User: What is the target?

Model: It is a Planomonospora transcriptional regulator with an XRE-family helix-turn-helix domain, and the sequence used may be just one domain of the protein.

User: Here are the sequences. The partner is an 81-residue minibinder.

Target: MGKPHPIMVGLKHRRRELNLSQEALGQILHITGVGLSRREIGGTVPSLTEVDRQARALGLRLALVPLEK

Starting binder: MKKLRLTVTENSEQIQVIDEKTGKKTTVKNKEVTMKNDDGREFYVPSSVVAMARAEDENGNPILIIILPEGADFVEVPVPD

Backbone model:
């Protein structure tokens, strides 16, 4: 079975904390609730742009920190 | 700021912190805000961080992806000496 990315796990927990359904968040992101479910269980891998949109919909932001070398 | 290198474990509740000067690895719960290495330097990890992951940018350079509340900022890492 798919392994969810740690980022997606954190976003899932935030969505659940806000008591927001997968369908409701999907409407905001212009994807289906099934599509969101696939992201959260590791069935699909969203781009960084899509992660940023999802984070912003949840009152969060994405930051990228260069690791040296 | 590059005083601190963060590595996310498979469990998002824990963060691995690497001191760039010594290379020492320390594991901290996501909400821990301070820690100390062998030479007495303190490292700060933002307690507001929702998730972290190691990744690569479009050129293959290593990056850290951090998800934090809007309006939050990175923790400054003071150098005690």

Where is the site?

Model: It spans the target's helical stretches Pro6 to Arg14 and Leu48 to Arg56, the strand from Leu60 to Pro66, and adjoining loops. All structures and changes in binding here are predictions, not measurements. Each design mutates the incumbent, the best binder so far, and is compared with it.

User: What does I15V/L68Y do?

Model: Predicted affinity is higher, so this becomes the incumbent. The starting binder cannot be placed reliably on the target, but this one can. Its Val15, in strand 2, rests against target Ala63. Its Tyr68, in strand 5, forms a backbone hydrogen bond with target Arg61 and lies over Arg61, Leu62 and Ala63. A broad ring plausibly suits that strand surface, though either mutation could be responsible.

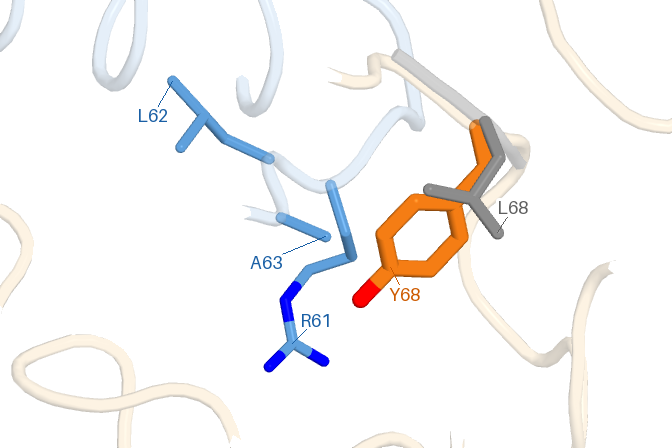
L68Y beside target Arg61, Leu62 and Ala63, with the old side chain gray, the new one orange and target residues blue. The close-ups each come from a single predicted structure, whose polar contacts are dashed; some don't hold up in repeat predictions, and the text doesn't count them.

User: And A51R/I63E?

Model: It comes out far behind in the prediction. In the incumbent, Ala51 in strand 4 touches target Ile7, and Ile63 in strand 5 meets target Leu64 and Pro66. The variant has no dependable placement, perhaps because both mutations bring charge to nonpolar contacts.

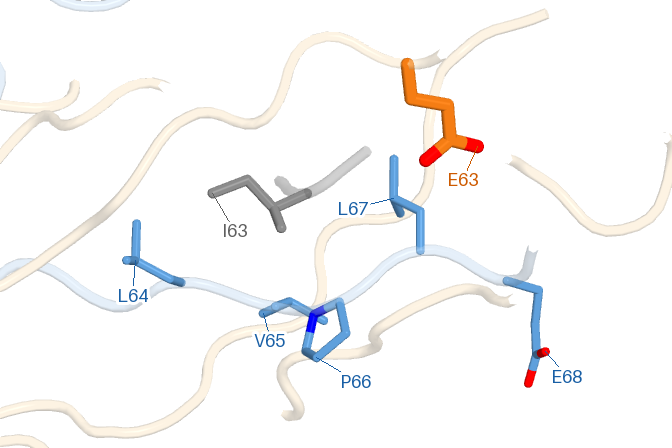
I63E laid onto the earlier pose, near target Leu64 to Glu68.

User: What about A53Y/P62I/P69W?

Model: The trio is predicted to be very damaging. Before it, binder Ala53 contacts target Ile7, binder Pro62 lies against target Leu67 and hydrogen-bonds to its backbone, and binder Pro69 grazes target Gly59 and Leu60. Afterward the binding geometry is uncertain. Crowding by the larger side chains is one possible cause.

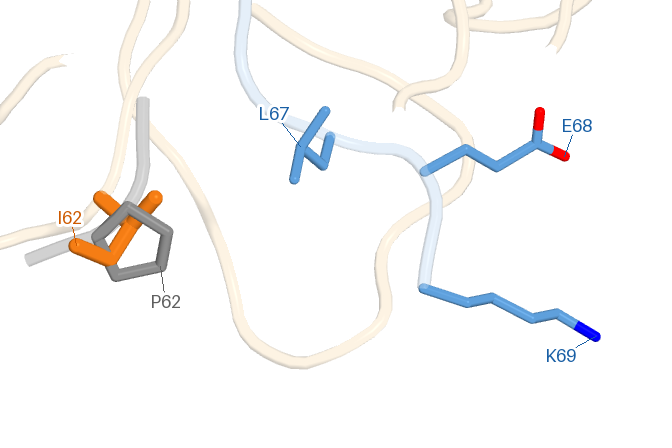
P62I near target Leu67, Glu68 and Lys69.

User: How does V28L/N30I fare?

Model: Predicted affinity is much higher, and both mutations are carried forward. Binder Leu28, in strand 3, keeps valine's contacts with target Leu64 and Pro66. In the following loop, Asn30 only brushes target Leu48, Leu62 and Leu64, whereas Ile30 settles against Leu48 and Asp52. Binder Val15 also gains target Leu62 and Leu64. Together, the mutations probably cover this leucine-rich patch better.

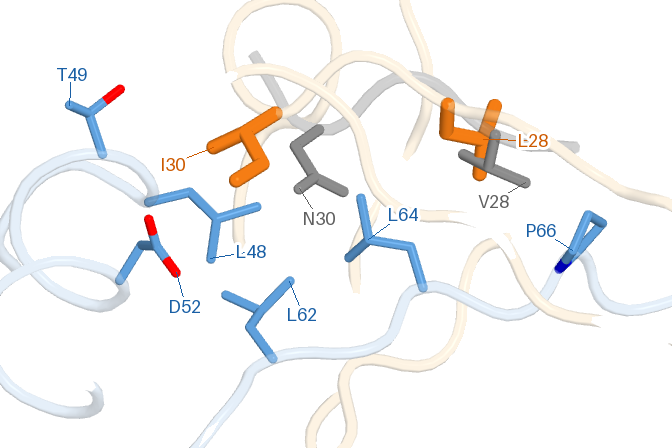
N30I and V28L among target Leu48, Asp52, Leu62, Leu64 and Pro66.

User: What happens with V33F/E70N?

Model: This is expected to be a much weaker binder. The incumbent's loop residue Val33 touches target Leu48 and Leu64, while its Glu70 forms a salt bridge with target Arg61 and a backbone hydrogen bond with Gly59. The variant cannot be positioned with confidence. Asparagine lacks the charge for that bridge, and phenylalanine may be too big.

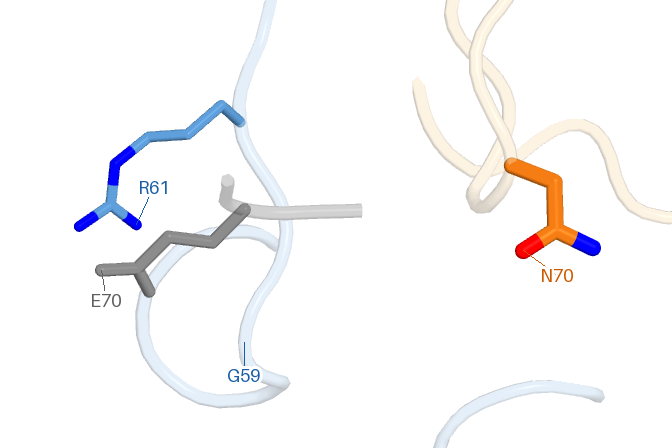
E70N laid onto the earlier pose, beside target Gly59 and Arg61.

User: And I67W alone?

Model: It is predicted to diminish binding sharply. Binder Ile67, in strand 5, nestles among target Ile7, Leu60 and Leu62, and with tryptophan no reliable complex emerges. Both residues are hydrophobic, so size or shape is the likely problem.

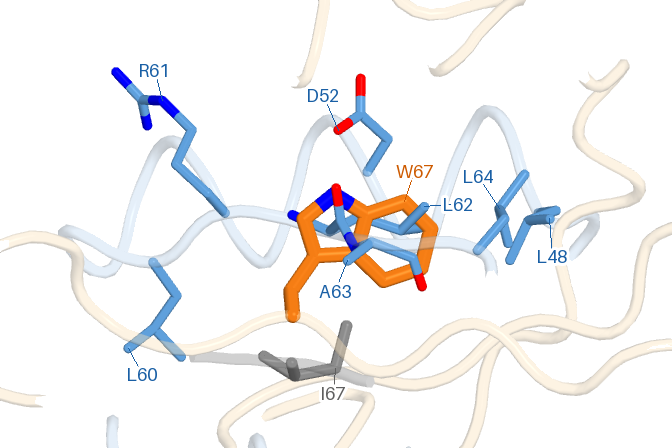
I67W laid onto the earlier pose, near target Leu48, Asp52 and Leu60 to Leu64.

User: What does L6Y do?

Model: It comes out ahead in the prediction and becomes the incumbent. In the binder's strand 1, Leu6 hardly reaches target Ala63, while Tyr6 rests on target Val65. The longer, flat side chain apparently finds nonpolar surface that leucine misses.

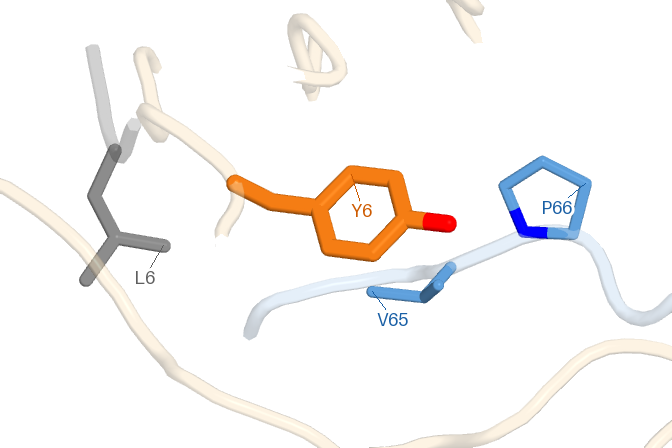
L6Y near target Val65 and Pro66, with the old binder laid onto the new pose.

User: How about E13D?

Model: Predicted affinity is far lower. Neither side chain holds a lasting target contact from this binder loop, yet the binder shifts. Its Val15 loses target Ala63 and Leu64, and its Thr26 loses target Pro66, while its Arg54 gains target Leu67. The shorter residue might alter the loop's shape, but local contacts do not explain the result.

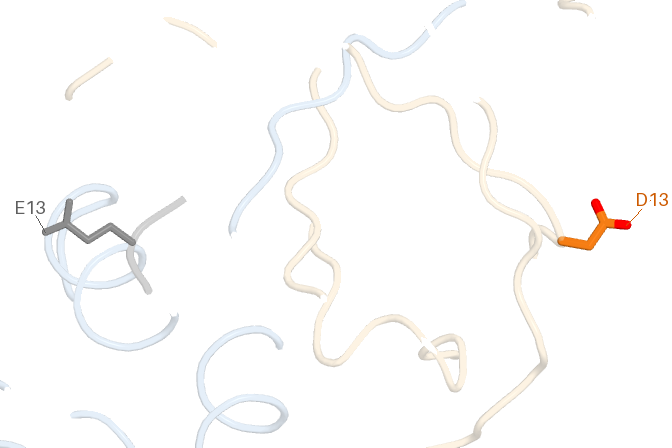
E13D with the old binder laid onto the new pose and no target residue close enough to draw.

User: What about E10Q/M35I/P78V?

Model: The combination is predicted to boost binding, and all three are kept. Binder Glu10, in strand 1, has salt bridges with target Arg56 and Arg61. Gln10 instead hydrogen-bonds to Arg56 and the Leu62 backbone, and lies against Arg61 and Leu62. Unlike a carboxylate, its amide can donate hydrogen bonds as well as accept them.

In a binder loop, Met35 touches target Leu48 and Val51, while Ile35 reaches His5, Ile7, Val45, Pro46 and Leu48. Binder position 78 stays off the interface. Binder Asn37 gains target Val45, Phe43 gains target Leu67, and Asp39 replaces Asp38 against target Pro6. No single mutation can be credited.

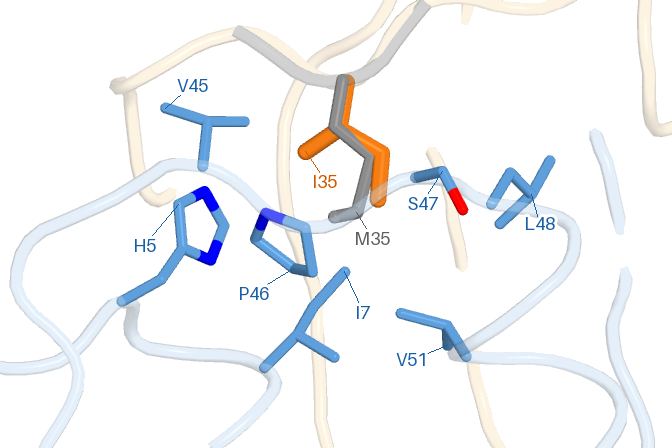
M35I among target His5, Ile7, Val45, Pro46, Leu48 and Val51.

User: And L28E/K36R/P62A?

Model: It falls far behind in the prediction. Binder Glu28 still meets target Leu64, but puts a charge against it. Binder Arg36 loses lysine's backbone hydrogen bond to target His5, and binder Ala62 keeps target Leu67 but loses Lys69. Binder Ile67 gains target Ala55, yet Gln10 loses its bond to target Arg56 and Ile35 loses target Val45 and Pro46. The loosening appears widespread.

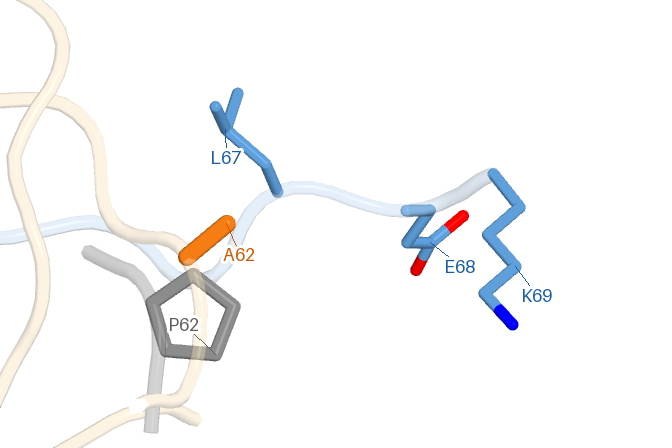
P62A near target Leu67, Glu68 and Lys69.

User: How does T26E/I63V compare?

Model: Predicted affinity is lower. Binder position 26, in strand 3, still touches target Pro66, and binder position 63 still touches target Leu64. Only the distant contact between binder Ile35 and target Pro46 disappears. Added charge or a smaller side chain could worsen the fit, but the contacts leave the cause unclear.

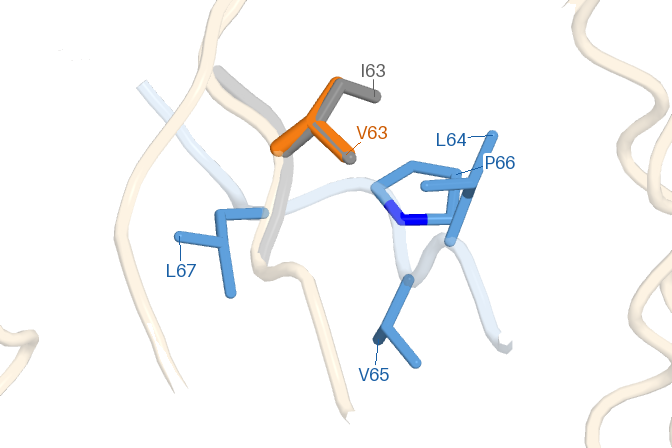
I63V near target Leu64 to Leu67.

User: What does N37I/Y68K do?

Model: The pair is predicted to be highly damaging. Binder Asn37 rests on target Val45, whereas Ile37 merely skims target His5. Binder Lys68 keeps the backbone bond to target Arg61 but gives up tyrosine's coverage of Arg61 to Ala63, and may be repelled by the arginine. New contacts with target Leu64 and Pro66 accompany losses at Pro46, Arg56 and Leu62.

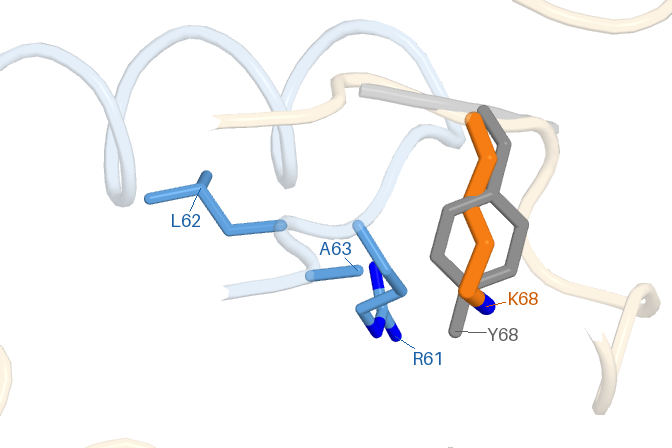
Y68K beside target Arg61, Leu62 and Ala63.

User: And K25T/D38E/F74D?

Model: A much weaker binder is expected. Binder positions 25 and 74 have no persistent target contact before or after, and Glu38 loses aspartate's faint touch on target His5. Binder Ile65 gains target Leu64, but hydrogen bonds to target Arg56 and Lys69 vanish, as does binder Ile30's contact with target Leu62. The effect looks indirect, possibly because aspartate in place of Phe74 unsettles the binder's fold.

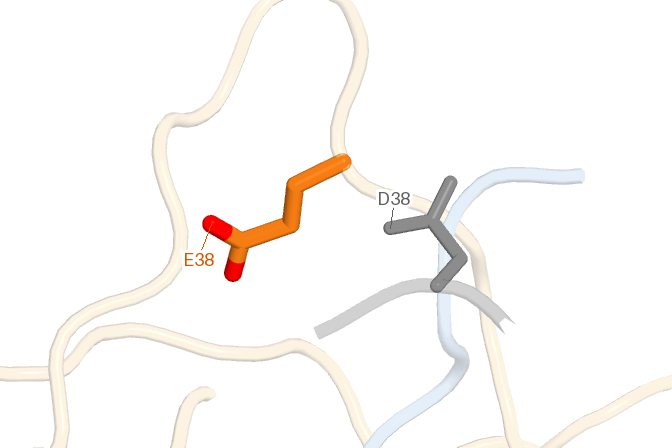
D38E with the old binder laid onto the new pose and no target residue near enough to draw.

User: What about T26A?

Model: It is predicted to diminish binding. Alanine still touches target Pro66, but binder Ile35, Asn37 and Val75 lose target Pro46, Val45 and Ala63, respectively. Threonine's branched side chain favors strands and may help hold the sheet in position.

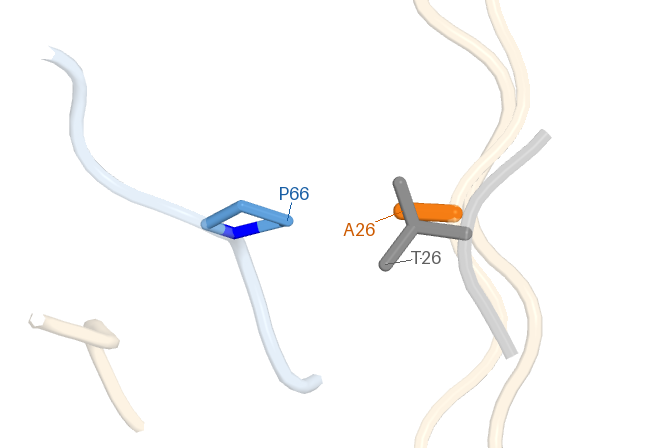
T26A beside target Pro66.

User: How does P62Y/I66K fare?

Model: Predicted affinity is much lower. The incumbent's Pro62 and Ile66 form backbone hydrogen bonds with target Leu67 and Ala63, respectively, and Pro62 also touches target Lys69. The variant finds no trustworthy placement. Side-chain changes need not break backbone bonds, but these may distort the strand that makes them.

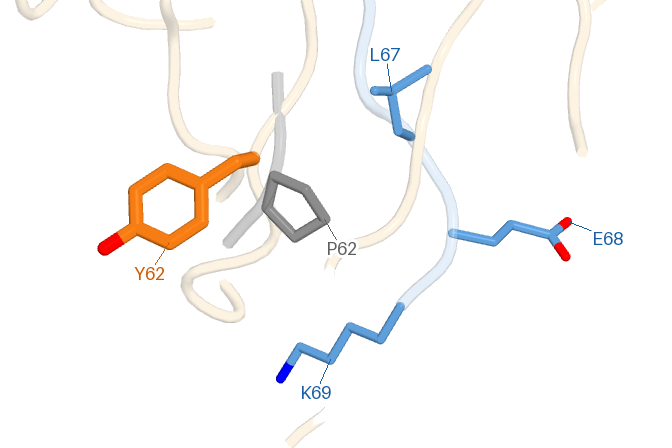
P62Y laid onto the earlier pose, near target Leu67, Glu68 and Lys69.

User: And T26Y?

Model: It comes out behind in the prediction. Tyrosine keeps the contact with target Pro66, and binder Ile65 gains target Leu64, but the binder loses its hydrogen bond to Arg56 and contacts with Val45 and Pro46. Since smaller and larger residues both reach Pro66 yet trail threonine, its particular shape may matter more than that contact.

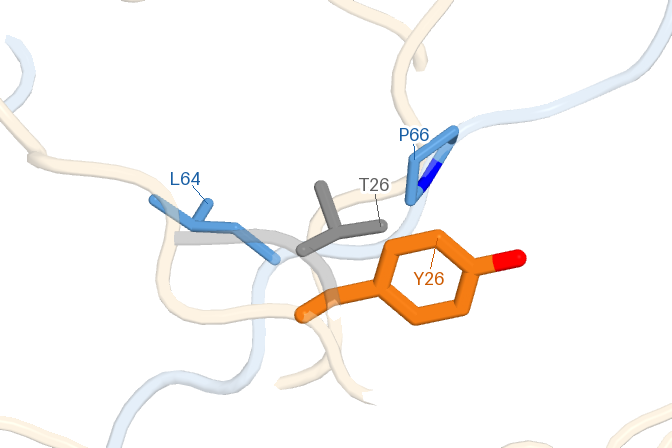
T26Y near target Leu64 and Pro66.

User: What happens with Q10R/Y68V?

Model: It is expected to be a far weaker binder. Binder Arg10 forms a salt bridge with target Asp52, but gives up glutamine's hydrogen bonds and brings positive charge close to target Arg56. Binder Val68 keeps target Arg61 while losing Leu62 and Ala63. Binder Asn11, Val15 and Pro69 also lose contacts. Repulsion and reduced coverage could both contribute.

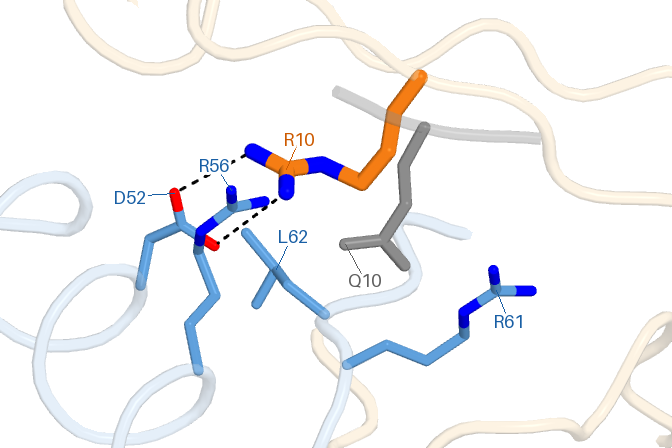
Q10R among target Asp52, Arg56, Arg61 and Leu62.

User: And F43R/A53P?

Model: This is predicted to be severely damaging. The incumbent's loop residue Phe43 lies against target Leu67, and its Ala53 against target Ile7. The variant's position on the target is unresolved. Arginine puts charge at a nonpolar contact, and proline may disrupt strand 4.

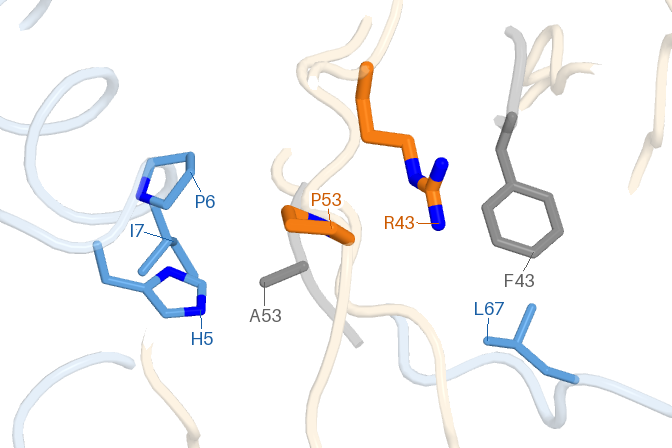
A53P and F43R near target His5, Pro6, Ile7 and Leu67.

User: Which design is best overall?

Model: The one carrying L6Y/E10Q/I15V/V28L/N30I/M35I/L68Y/P78V. It comes out far ahead of the start in the prediction, with a confidently modelled interface.

Final binder: MKKLRYTVTQNSEQVQVIDEKTGKKTTLKIKEVTIKNDDGREFYVPSSVVAMARAEDENGNPILIIIYPEGADFVEVVVPD

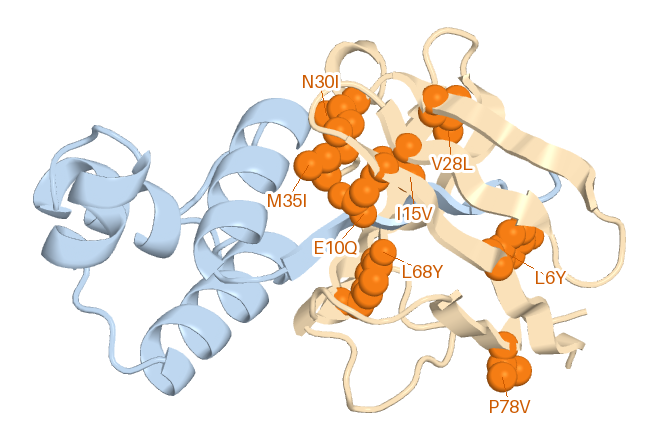
The whole final complex, with the target pale blue, the binder pale orange and side chains that differ from the start as orange spheres.

User: What does this target want from a binder?

Model: The predictions favor a strand that pairs with the target's backbone between Gly59 and Leu67, here through binder Pro62, Leu64, Ile66, Tyr68 and Glu70. Around it they favor aliphatic side chains: binder Val15, Leu28, Ile30, Ile35 and Ile67 cover the surface formed by target Ile7, Leu48, Leu60, Leu62 and Leu64. Rings suit binder positions 6 and 68, lying across the target strand, and threonine is preferred at 26. The best design meets target Arg56 with a neutral amide at binder position 10, and target Arg61 with an acid at 70.

The predictions disfavor tryptophan at binder position 67 and even the small change to aspartate at 13. With less certainty, since these mutations come in groups, they argue against charge on nonpolar contacts, positive residues near the target's arginines, replacing binder Pro62, and bulk or proline in place of binder Ala53.